# Reading a nanobody interface against an SMI1/KNR4 family protein, edit by edit

The target is a bacterial SMI1/KNR4 family protein, and the binder is a nanobody.

Target sequence: MAEETTEQWPFPRSYLKLCQGFARSLTSQLDPEPGDWLWGPANGVEIVTMPPQGRSPEQVLLPRLERLLCLLQEEAPVFVLDYNQGDYACLAFDEAGRSLANVVAPYPAEAVLRAILFIRAERAANVTRSSTHDRNGGQDAMMQ

Starting nanobody sequence: EVQLVESGGGLVQAGGSLRLSCVASGIILENQPMAWYRQPPGNERDWVATILGALIDYADSVKGRFTVSRDNAKNTLYLQMNSLEPEDTATYYCWDDDKAIWGQGTLVTVSS

The two are predicted to dock like this:
Amino acid sequence: MAEETTEQWPFPRSYLKLCQGFARSLTSQLDPEPGDWLWGPANGVEIVTMPPQGRSPEQVLLPRLERLLCLLQEEAPVFVLDYNQGDYACLAFDEAGRSLANVVAPYPAEAVLRAILFIRAERAANVTRSSTHDRNGGQDAMMQ
Amino acid sequence: EVQLVESGGGLVQAGGSLRLSCVASGIILENQPMAWYRQPPGNERDWVATILGALIDYADSVKGRFTVSRDNAKNTLYLQMNSLEPEDTATYYCWDDDKAIWGQGTLVTVSS
Repeated sequence: MAEETTEQWPFPRSYLKLCQGFARSLTSQLDPEPGDWLWGPANGVEIVTMPPQGRSPEQVLLPRLERLLCLLQEEAPVFVLDYNQGDYACLAFDEAGRSLANVVAPYPAEAVLRAILFIRAERAANVTRSSTHDRNGGQDAMMQ
Repeated sequence: EVQLVESGGGLVQAGGSLRLSCVASGIILENQPMAWYRQPPGNERDWVATILGALIDYADSVKGRFTVSRDNAKNTLYLQMNSLEPEDTATYYCWDDDKAIWGQGTLVTVSS
């Protein structure tokens, strides 16, 4: 019954689900700040209007775009957030100009968060490949 | 057209194991955030696990018992469920974040 009310939210369900699915990664770096949203099954959507007051374990933090851009700056030296006819593209590059992420989404915070997560996922994959190949010392010159 | 089809559900005794599959068509799973959710009878859908590449997060209630994996050649997402408890009884759903779509679900019943 409560699911049908999500059509009136200030963000799409896909952004909520993304934030929920990576809450550990987001929570470890972010406390709620004014302008962020919180979502919970009991309270629905809330906007943070006061300094951090904690949140219940079942609440999901949905960071505002500005916070996500700050996080993206930590992941990539160059990025572009482009808008075209209802879609946002988040393009991120390394110092050599190679693509680190290229994400399109209809909601700008989603495009940026997915780009951040994609970059982090690629780093985790590189660590995993190094670990499974040789934990004692093969330096892998192919690590990007 | 994008579709997600879950399978592998069934009846299992507590302490048992099941492996769920989510076969995707119309999208390539490798580069997309994907998730498993579950809906216990009479309750809301609860997040279970999310995967994007090698980045995987689990709900605390399933951590250490459930494992998500992906077979890119088969375009299939898996959920290996071990040490099942009666509270794990639910319809399990696959979710694709990019297209914002659900599969039809597969029922898991864990008997005591």

Every structure and every binding outcome below is a computed prediction; none has been measured.

## T50Q, D57Q and W95K

The model suggests that T50Q, D57Q and W95K together leave affinity for the target far lower than before. The starting nanobody therefore stays the baseline, the design that each new round has to beat. In CDR2, T50 hydrogen-bonds to the backbone of the target's G21 and packs against G21 and F22, while D57 rests on F22 and R24. In CDR3, W95 covers the target's S14 and K17. The triple variant has no reliable predicted placement, so none of these contacts can be assumed to survive. One plausible factor is W95K, which swaps a broad aromatic surface for a positive charge beside the target's K17, but the round cannot separate the three.

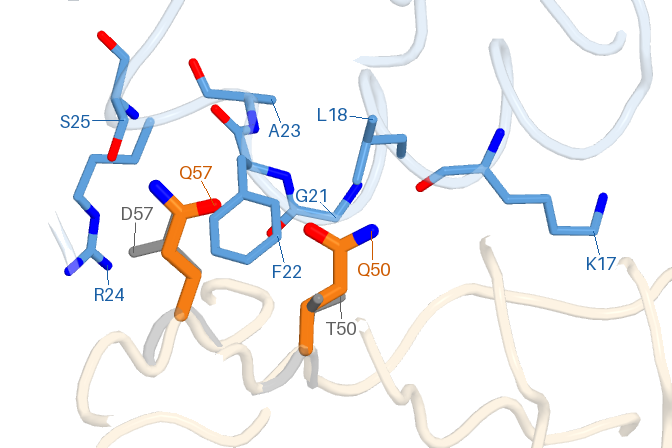
Binder substitutions T50Q and D57Q laid onto the earlier pose, with the old side chains gray, the new ones orange and target residues including G21, F22 and R24 blue. Here and below, any dashes link polar atoms that lie close in one sampled model; the text counts only contacts that most of the models share.

## N31L and L52F

With N31L and L52F in place, the binder is predicted to underperform the baseline by a wide margin, and the baseline is unchanged. N31, in CDR1, packs against the target's F118. L52, in CDR2, sits among the target's F22, L117 and F118. The model cannot settle the variant into a trustworthy pose. Phenylalanine is as greasy as leucine but larger, so crowding at position 52 is a reasonable inference, though N31L may share the blame.

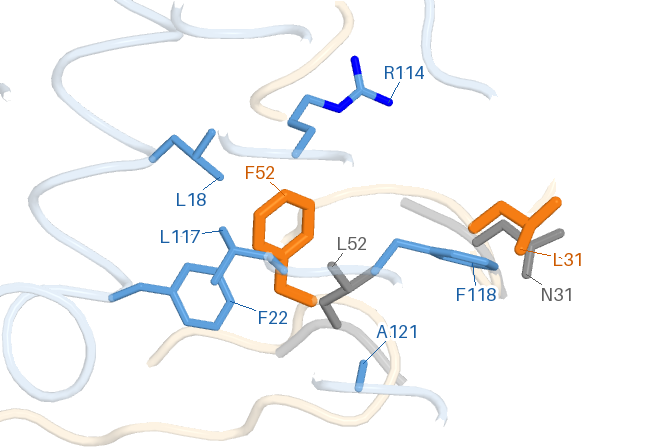
Binder substitutions N31L and L52F laid onto the earlier pose, near target residues F22, L117 and F118.

## G53A and A54M

The G53A and A54M variant has been scored against the baseline, and its predicted binding was judged far worse. Neither substitution is kept. These neighbors sit in CDR2: G53 only just approaches the target's A121, and A54 packs against the target's A124 and A125. Afterward, no dependable arrangement of the two proteins is predicted. Both substitutions add bulk where small residues face small residues, which may be the trouble. Methionine adds far more than alanine does, but the pair was tried only as a pair.

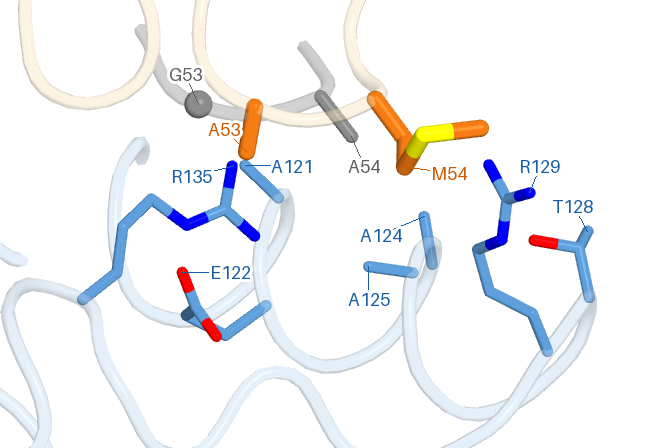
Binder substitutions G53A and A54M beside target residues A121, A124 and A125.

## T50V and D98I

If T50V and D98I are introduced into the binder, binding to the target is predicted to weaken greatly, so the baseline holds. T50 makes the CDR2 hydrogen bond to the backbone of G21 described earlier. D98, in CDR3, packs against the target's R114 and forms a salt bridge with it. The variant's predicted pose is too uncertain to read contacts from. Valine is close to threonine in size but has no hydroxyl, and isoleucine has no charge to offer R114, so lost polar contacts are a fair inference for the pair.

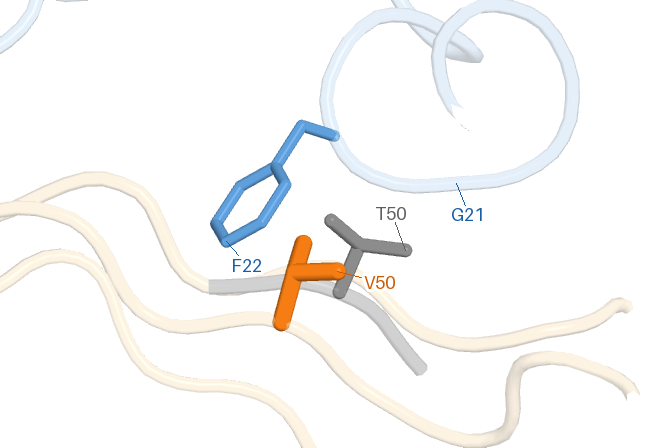
Binder substitution T50V beside target residues G21 and F22.

## T50D and G53A

QC pass | mut T50D, G53A | predicted affinity flag: DOWN, by a large margin. The baseline carries on unaltered. T50 is again the residue touching the target's G21 and F22, and G53 again the one just short of A121. No convincing interface is predicted for the variant. Aspartate is about as small as threonine but brings a negative charge against the hydrophobic face of F22, a likely handicap. G53A has now appeared in two failing pairs, never alone, so its own effect remains open.

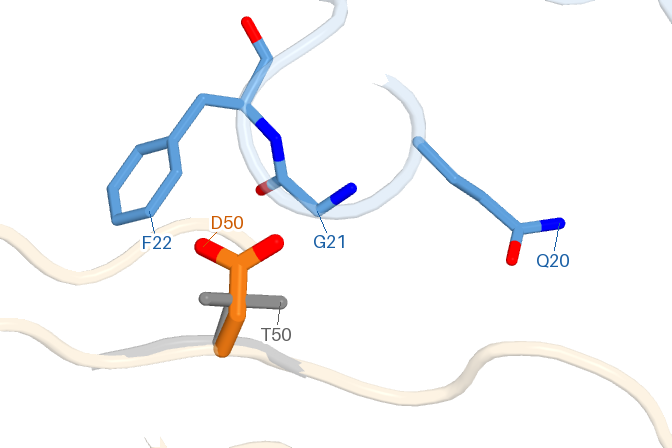
Binder substitution T50D laid onto the earlier pose, near target residues Q20, G21 and F22.

## P33A and D98P

With P33A and D98P, the binder may well bind the target far less avidly, according to the prediction. Both are dropped. P33, in CDR1, packs against the target's L18 and R114, and D98 reaches the same R114 from CDR3 through its salt bridge. The modelled complex loses its definition once both change. Alanine offers less surface than proline, and proline at 98 cannot pair with a charged partner, so a weakened hold around R114 is a plausible reading.

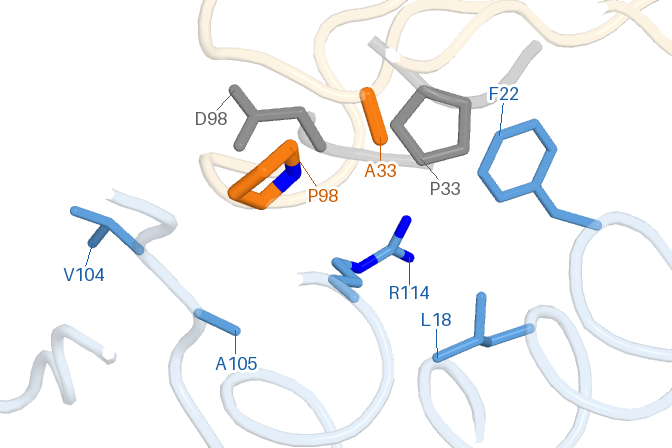
Binder substitutions P33A and D98P near target residues L18 and R114.

## P33R and A100P

The model suggests that P33R and A100P leave affinity for the target far lower than before, and the baseline stands. P33 has the contacts with L18 and R114 just described, while A100, in CDR3, merely comes near the target's S14. The variant yields no pose worth trusting. Arginine at 33 would place a positive charge close to the target's own R114, and that repulsion may contribute. A100 gives up little direct contact, so the contacts say almost nothing about A100P.

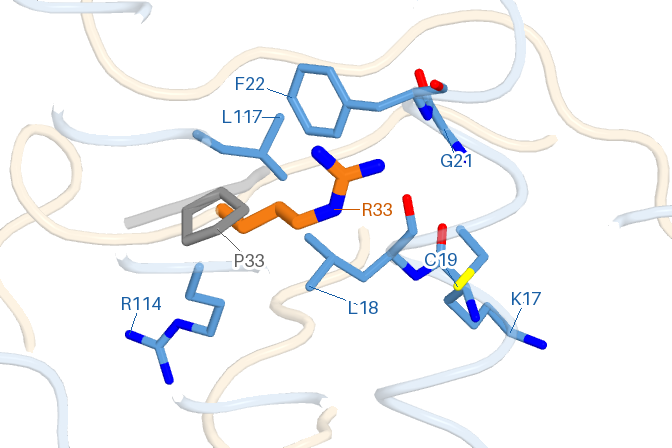
Binder substitution P33R laid onto the earlier pose, near target residues L18, F22 and R114.

## T50Y and L55D

With T50Y and L55D in place, the binder is predicted to fall far short of the baseline, which remains in force. T50 contacts G21 and F22. L55, also in CDR2, packs against the target's F22, L117 and A121. The model finds no firm placement for the variant. Aspartate puts a charge where leucine met a hydrophobic patch, a poor chemical match. The large tyrosine at 50 could also hurt, and the pair does not say which matters more.

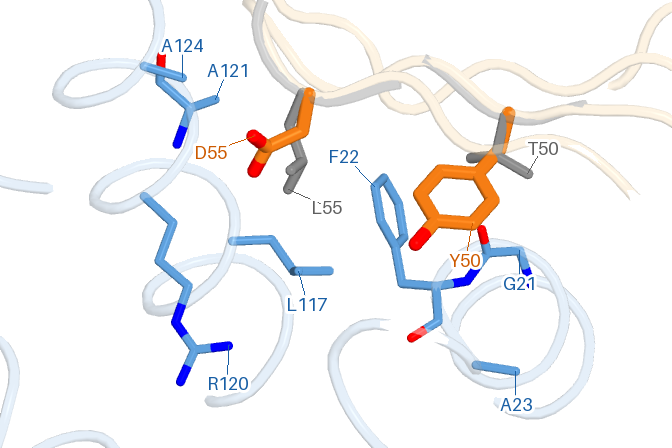
Binder substitutions T50Y and L55D laid onto the earlier pose, near target residues G21, F22, L117 and A121.

## L52Y and L55R

The L52Y and L55R variant has been scored against the baseline, and its predicted binding was judged far worse. Nothing is carried forward. The two leucines work side by side in CDR2, L52 on the target's F22, L117 and F118, and L55 on F22, L117 and A121. Their replacements leave the predicted interface unresolved. Both add polarity and size to a greasy contact, and arginine also adds a charge, which probably suits this patch badly.

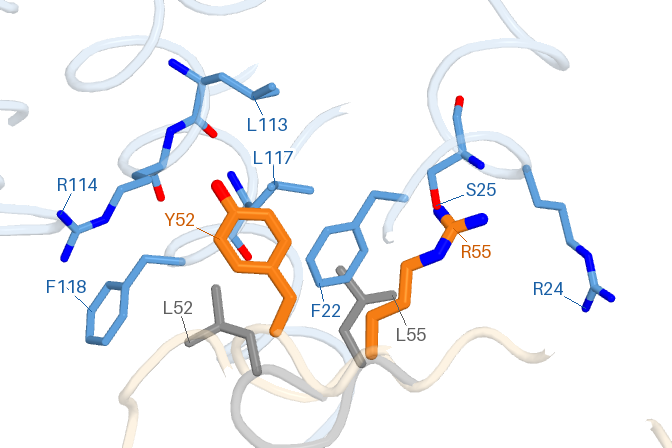
Binder substitutions L52Y and L55R laid onto the earlier pose, near target residues F22, L117 and F118.

## L52Y, L55P and Y58F

If L52Y, L55P and Y58F are introduced into the binder, binding to the target is expected to weaken severely, so the baseline does not move. The same two leucines change again, joined by Y58, a CDR2 residue that only grazes the target's R24. Once more the model cannot place the variant with any assurance. Proline covers less hydrophobic surface than leucine, which may loosen the contact with F22, L117 and A121. Y58 has little contact to lose, but the round does not isolate it.

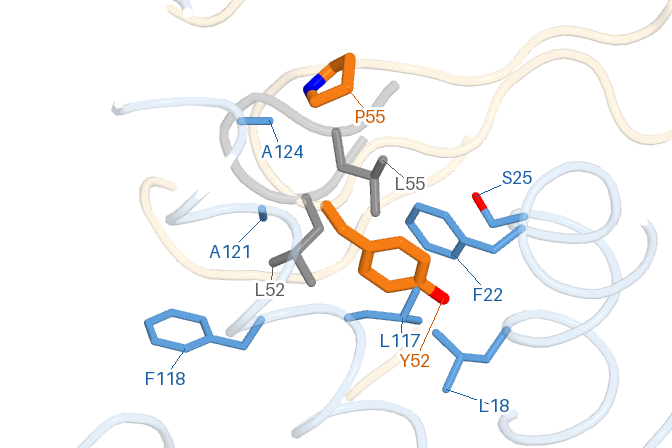
Binder substitutions L52Y and L55P laid onto the earlier pose, near target residues F22, L117, F118 and A121.

## D57N and D98Y

QC pass | mut D57N, D98Y | predicted affinity flag: DOWN, again by a large margin. The starting nanobody is still the baseline. D57 packs against the target's F22 and R24, and D98 makes its salt bridge to R114. With both replaced, no well-defined complex is predicted. Tyrosine is much bulkier than aspartate and carries no charge for R114, so D98Y is a plausible source of trouble. D57N is a smaller change, yet it also removes a negative charge near an arginine.

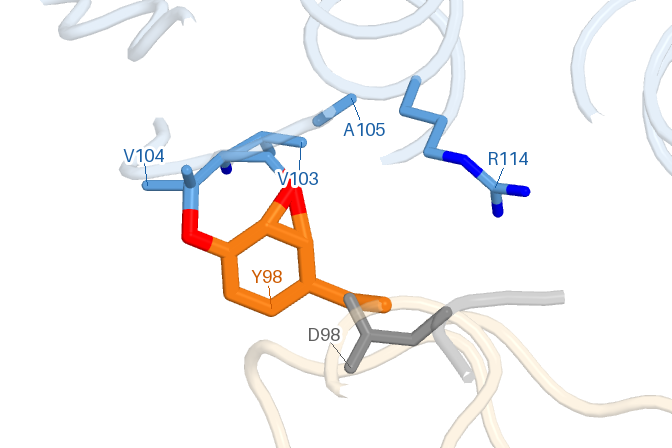
Binder substitution D98Y near target residues V103, V104, A105 and R114.

## D97N and A100E

With D97N and A100E, the binder may well bind the target more avidly, according to the prediction. Both substitutions are kept, and the design carrying them becomes the new baseline. In CDR3, D97 had packed against the target's L18 with its negative charge near that of E110. N97 instead packs against S14 and hydrogen-bonds to its backbone. A100 had hardly met S14, whereas E100 packs against it, hydrogen-bonds to it and forms a salt bridge with the target's R13. There are costs: N31 loses its packing on F118, and D98 loses its packing on R114 and now lies near E110. The likely gain is better-matched charge, though the pair shares the credit.

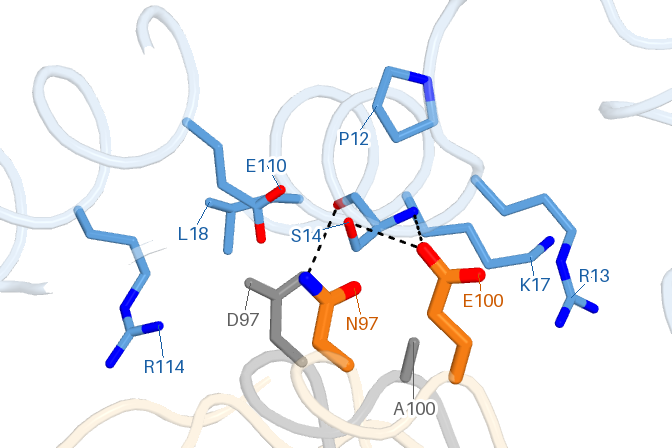
Binder substitutions D97N and A100E near target residues R13, S14, L18 and E110.

## T50Y and A54Y

The model suggests that T50Y and A54Y leave affinity for the target far lower than before, so the baseline with N97 and E100 is retained. In that design T50 packs against the target's G21 and F22, and A54 against A125. The variant gives no pose that can be relied on. Tyrosine is much larger than either residue it replaces, and simple crowding against the target is the natural inference, without showing which position suffers more.

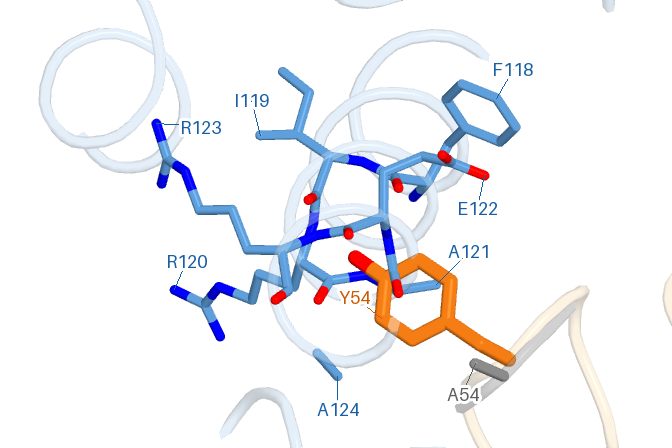
Binder substitution A54Y laid onto the earlier pose, near target residues A121 and A124.

## T50H and L55I

With T50H and L55I in place, the binder is predicted to underperform the baseline heavily, and neither is adopted. T50 touches G21 and F22, and L55 touches F22, L117 and A121. The predicted complex is again ill-defined. Histidine is bulkier than threonine, which may matter in that spot. Isoleucine is as hydrophobic as leucine and similar in size, so the contacts alone do not explain why L55I would hurt, if it does.

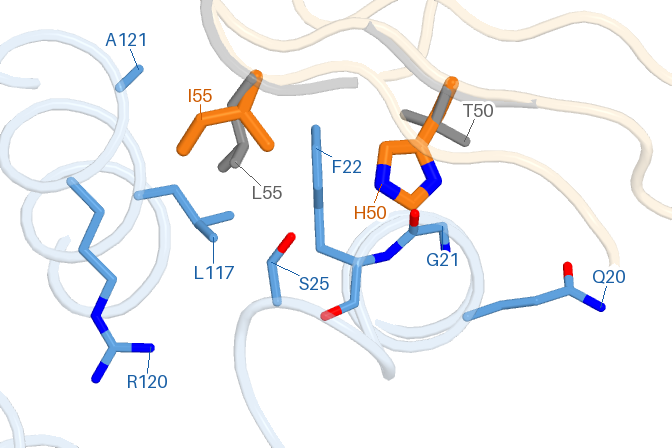
Binder substitutions T50H and L55I laid onto the earlier pose, near target residues G21, F22, L117 and A121.

## L52I, D57E and Y58F

The L52I, D57E and Y58F variant has been scored against the baseline, and its predicted binding was judged about equivalent. With no gain, the baseline is kept as it is. I52 holds the same contacts as L52, with the target's F22 and L117. E57 stays on F22 but gives up D57's packing on R24 and its hydrogen bond to the R24 backbone. Y58 had a backbone hydrogen bond to R24, while F58 only skims Q144. P33 also loses L18. The contacts do not explain why these losses cost so little. The conservative chemistry at 52 may help.

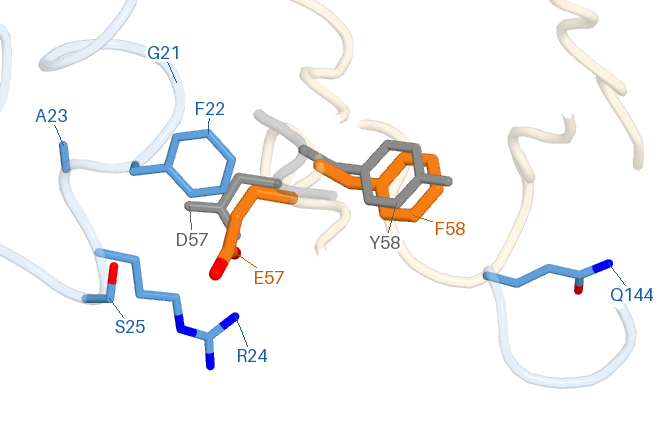
Binder substitutions D57E and Y58F near target residues F22, R24 and Q144.

## N31R, P33V and D98N

If N31R, P33V and D98N are introduced into the binder, binding to the target is predicted to improve. All three join N97 and E100 in a new baseline. N31 had a backbone hydrogen bond to the target's R114, while R31 only nears F118. V33 keeps P33's contact with L18 but not the one with R114. N98 packs against R114, giving up D98's salt bridge and also its unfavorable closeness to E110. A54 gains A124, while D57 loses F22 and E100 its hydrogen bond to the S14 backbone. Relief of the charge clash with E110 may outweigh the lost salt bridge, but the contact tally is mixed and the three changes are not separated.

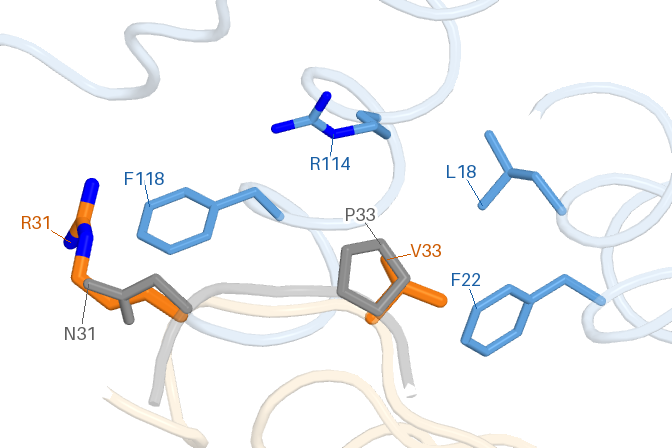
Binder substitutions N31R and P33V near target residues L18, R114 and F118.

## G53P and N97T

QC pass | mut G53P, N97T | predicted affinity flag: DOWN, by a large margin. The five accumulated substitutions stay as they are. G53 lies just off the target's A121, and N97 packs against S14 and hydrogen-bonds to its backbone. The model offers no settled pose for the variant. Threonine has a shorter polar side chain than asparagine and may not keep that bond, while proline adds bulk at a glycine. Either could be responsible.

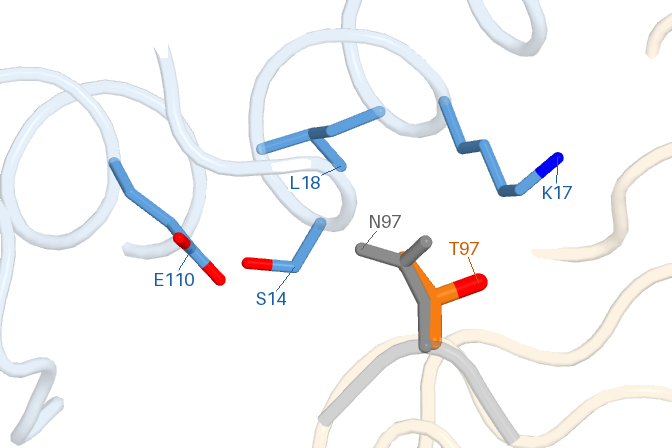
Binder substitution N97T laid onto the earlier pose, near target residues S14, L18 and E110.

## T50V and E100Y

With T50V and E100Y, the binder may well bind the target far less avidly, by the model's estimate, and the baseline is left intact. E100 forms a salt bridge with the target's R13 and packs against S14. T50 packs against G21 and F22. The variant's placement is too doubtful to interpret. Tyrosine has no negative charge for R13, a likely loss. The contacts do not explain T50V here, since valine could be expected to pack much as threonine does.

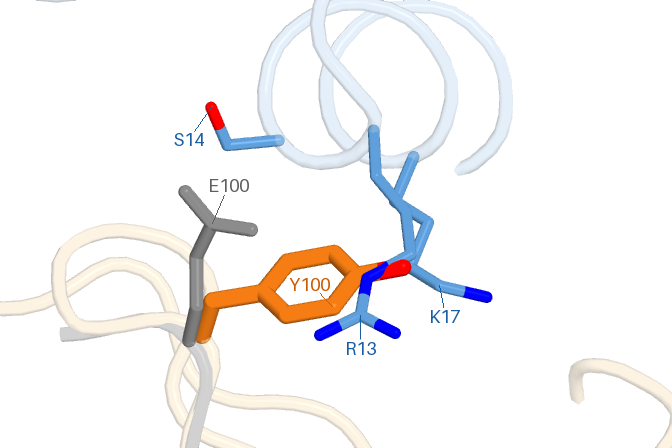
Binder substitution E100Y laid onto the earlier pose, near target residues R13, S14 and K17.

## The final design

The best design overall is the starting nanobody with N31R, P33V, D97N, D98N and A100E. It is predicted to bind far better than the start, with a confidently modelled interface.

Final nanobody sequence: EVQLVESGGGLVQAGGSLRLSCVASGIILERQVMAWYRQPPGNERDWVATILGALIDYADSVKGRFTVSRDNAKNTLYLQMNSLEPEDTATYYCWDNNKEIWGQGTLVTVSS

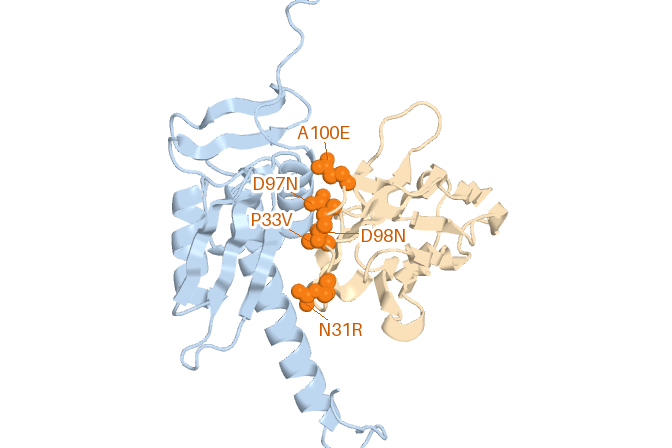
The whole final complex, with the target pale blue, the nanobody pale orange and the side chains that differ from the start shown as orange spheres.

## What this target wants from a binder

The predictions favor a greasy CDR2 resting on the target's helices. Leucines at 52 and 55 meet F22, L117 and A121. Position 52 appears to accept isoleucine, but every variant with an aromatic there fails. At 55, aspartate, arginine, proline and even isoleucine all appear in failing combinations, so leucine is the safest choice.

Small residues are favored beside them. Threonine at 50 faces G21 and F22, and every combination that replaced it was predicted to be far worse, whether the newcomer was larger, charged or merely lacked the hydroxyl. Glycine at 53 and alanine at 54 follow the same pattern near A121, A124 and A125. None of these was tested alone, so the warning is consistent rather than proven. Position 57 seems to tolerate glutamate, while glutamine and asparagine appear only in failing sets.

CDR3 is where charge and polarity pay. The favored pattern is a glutamate at 100 for R13, asparagine at 97 for the S14 backbone, and asparagine at 98 against R114, with negative charge kept away from E110. Tryptophan at 95, lying over R13 and K17, is best left aromatic, on the evidence of one mixed round. In CDR1, valine at 33 suits L18, where alanine and arginine came with failures, and arginine at 31 is acceptable in its winning company.

The framework residues Y37 and W47 also contact the target, at K17, Q20 and G21. They were never varied, so keeping them is prudent rather than tested.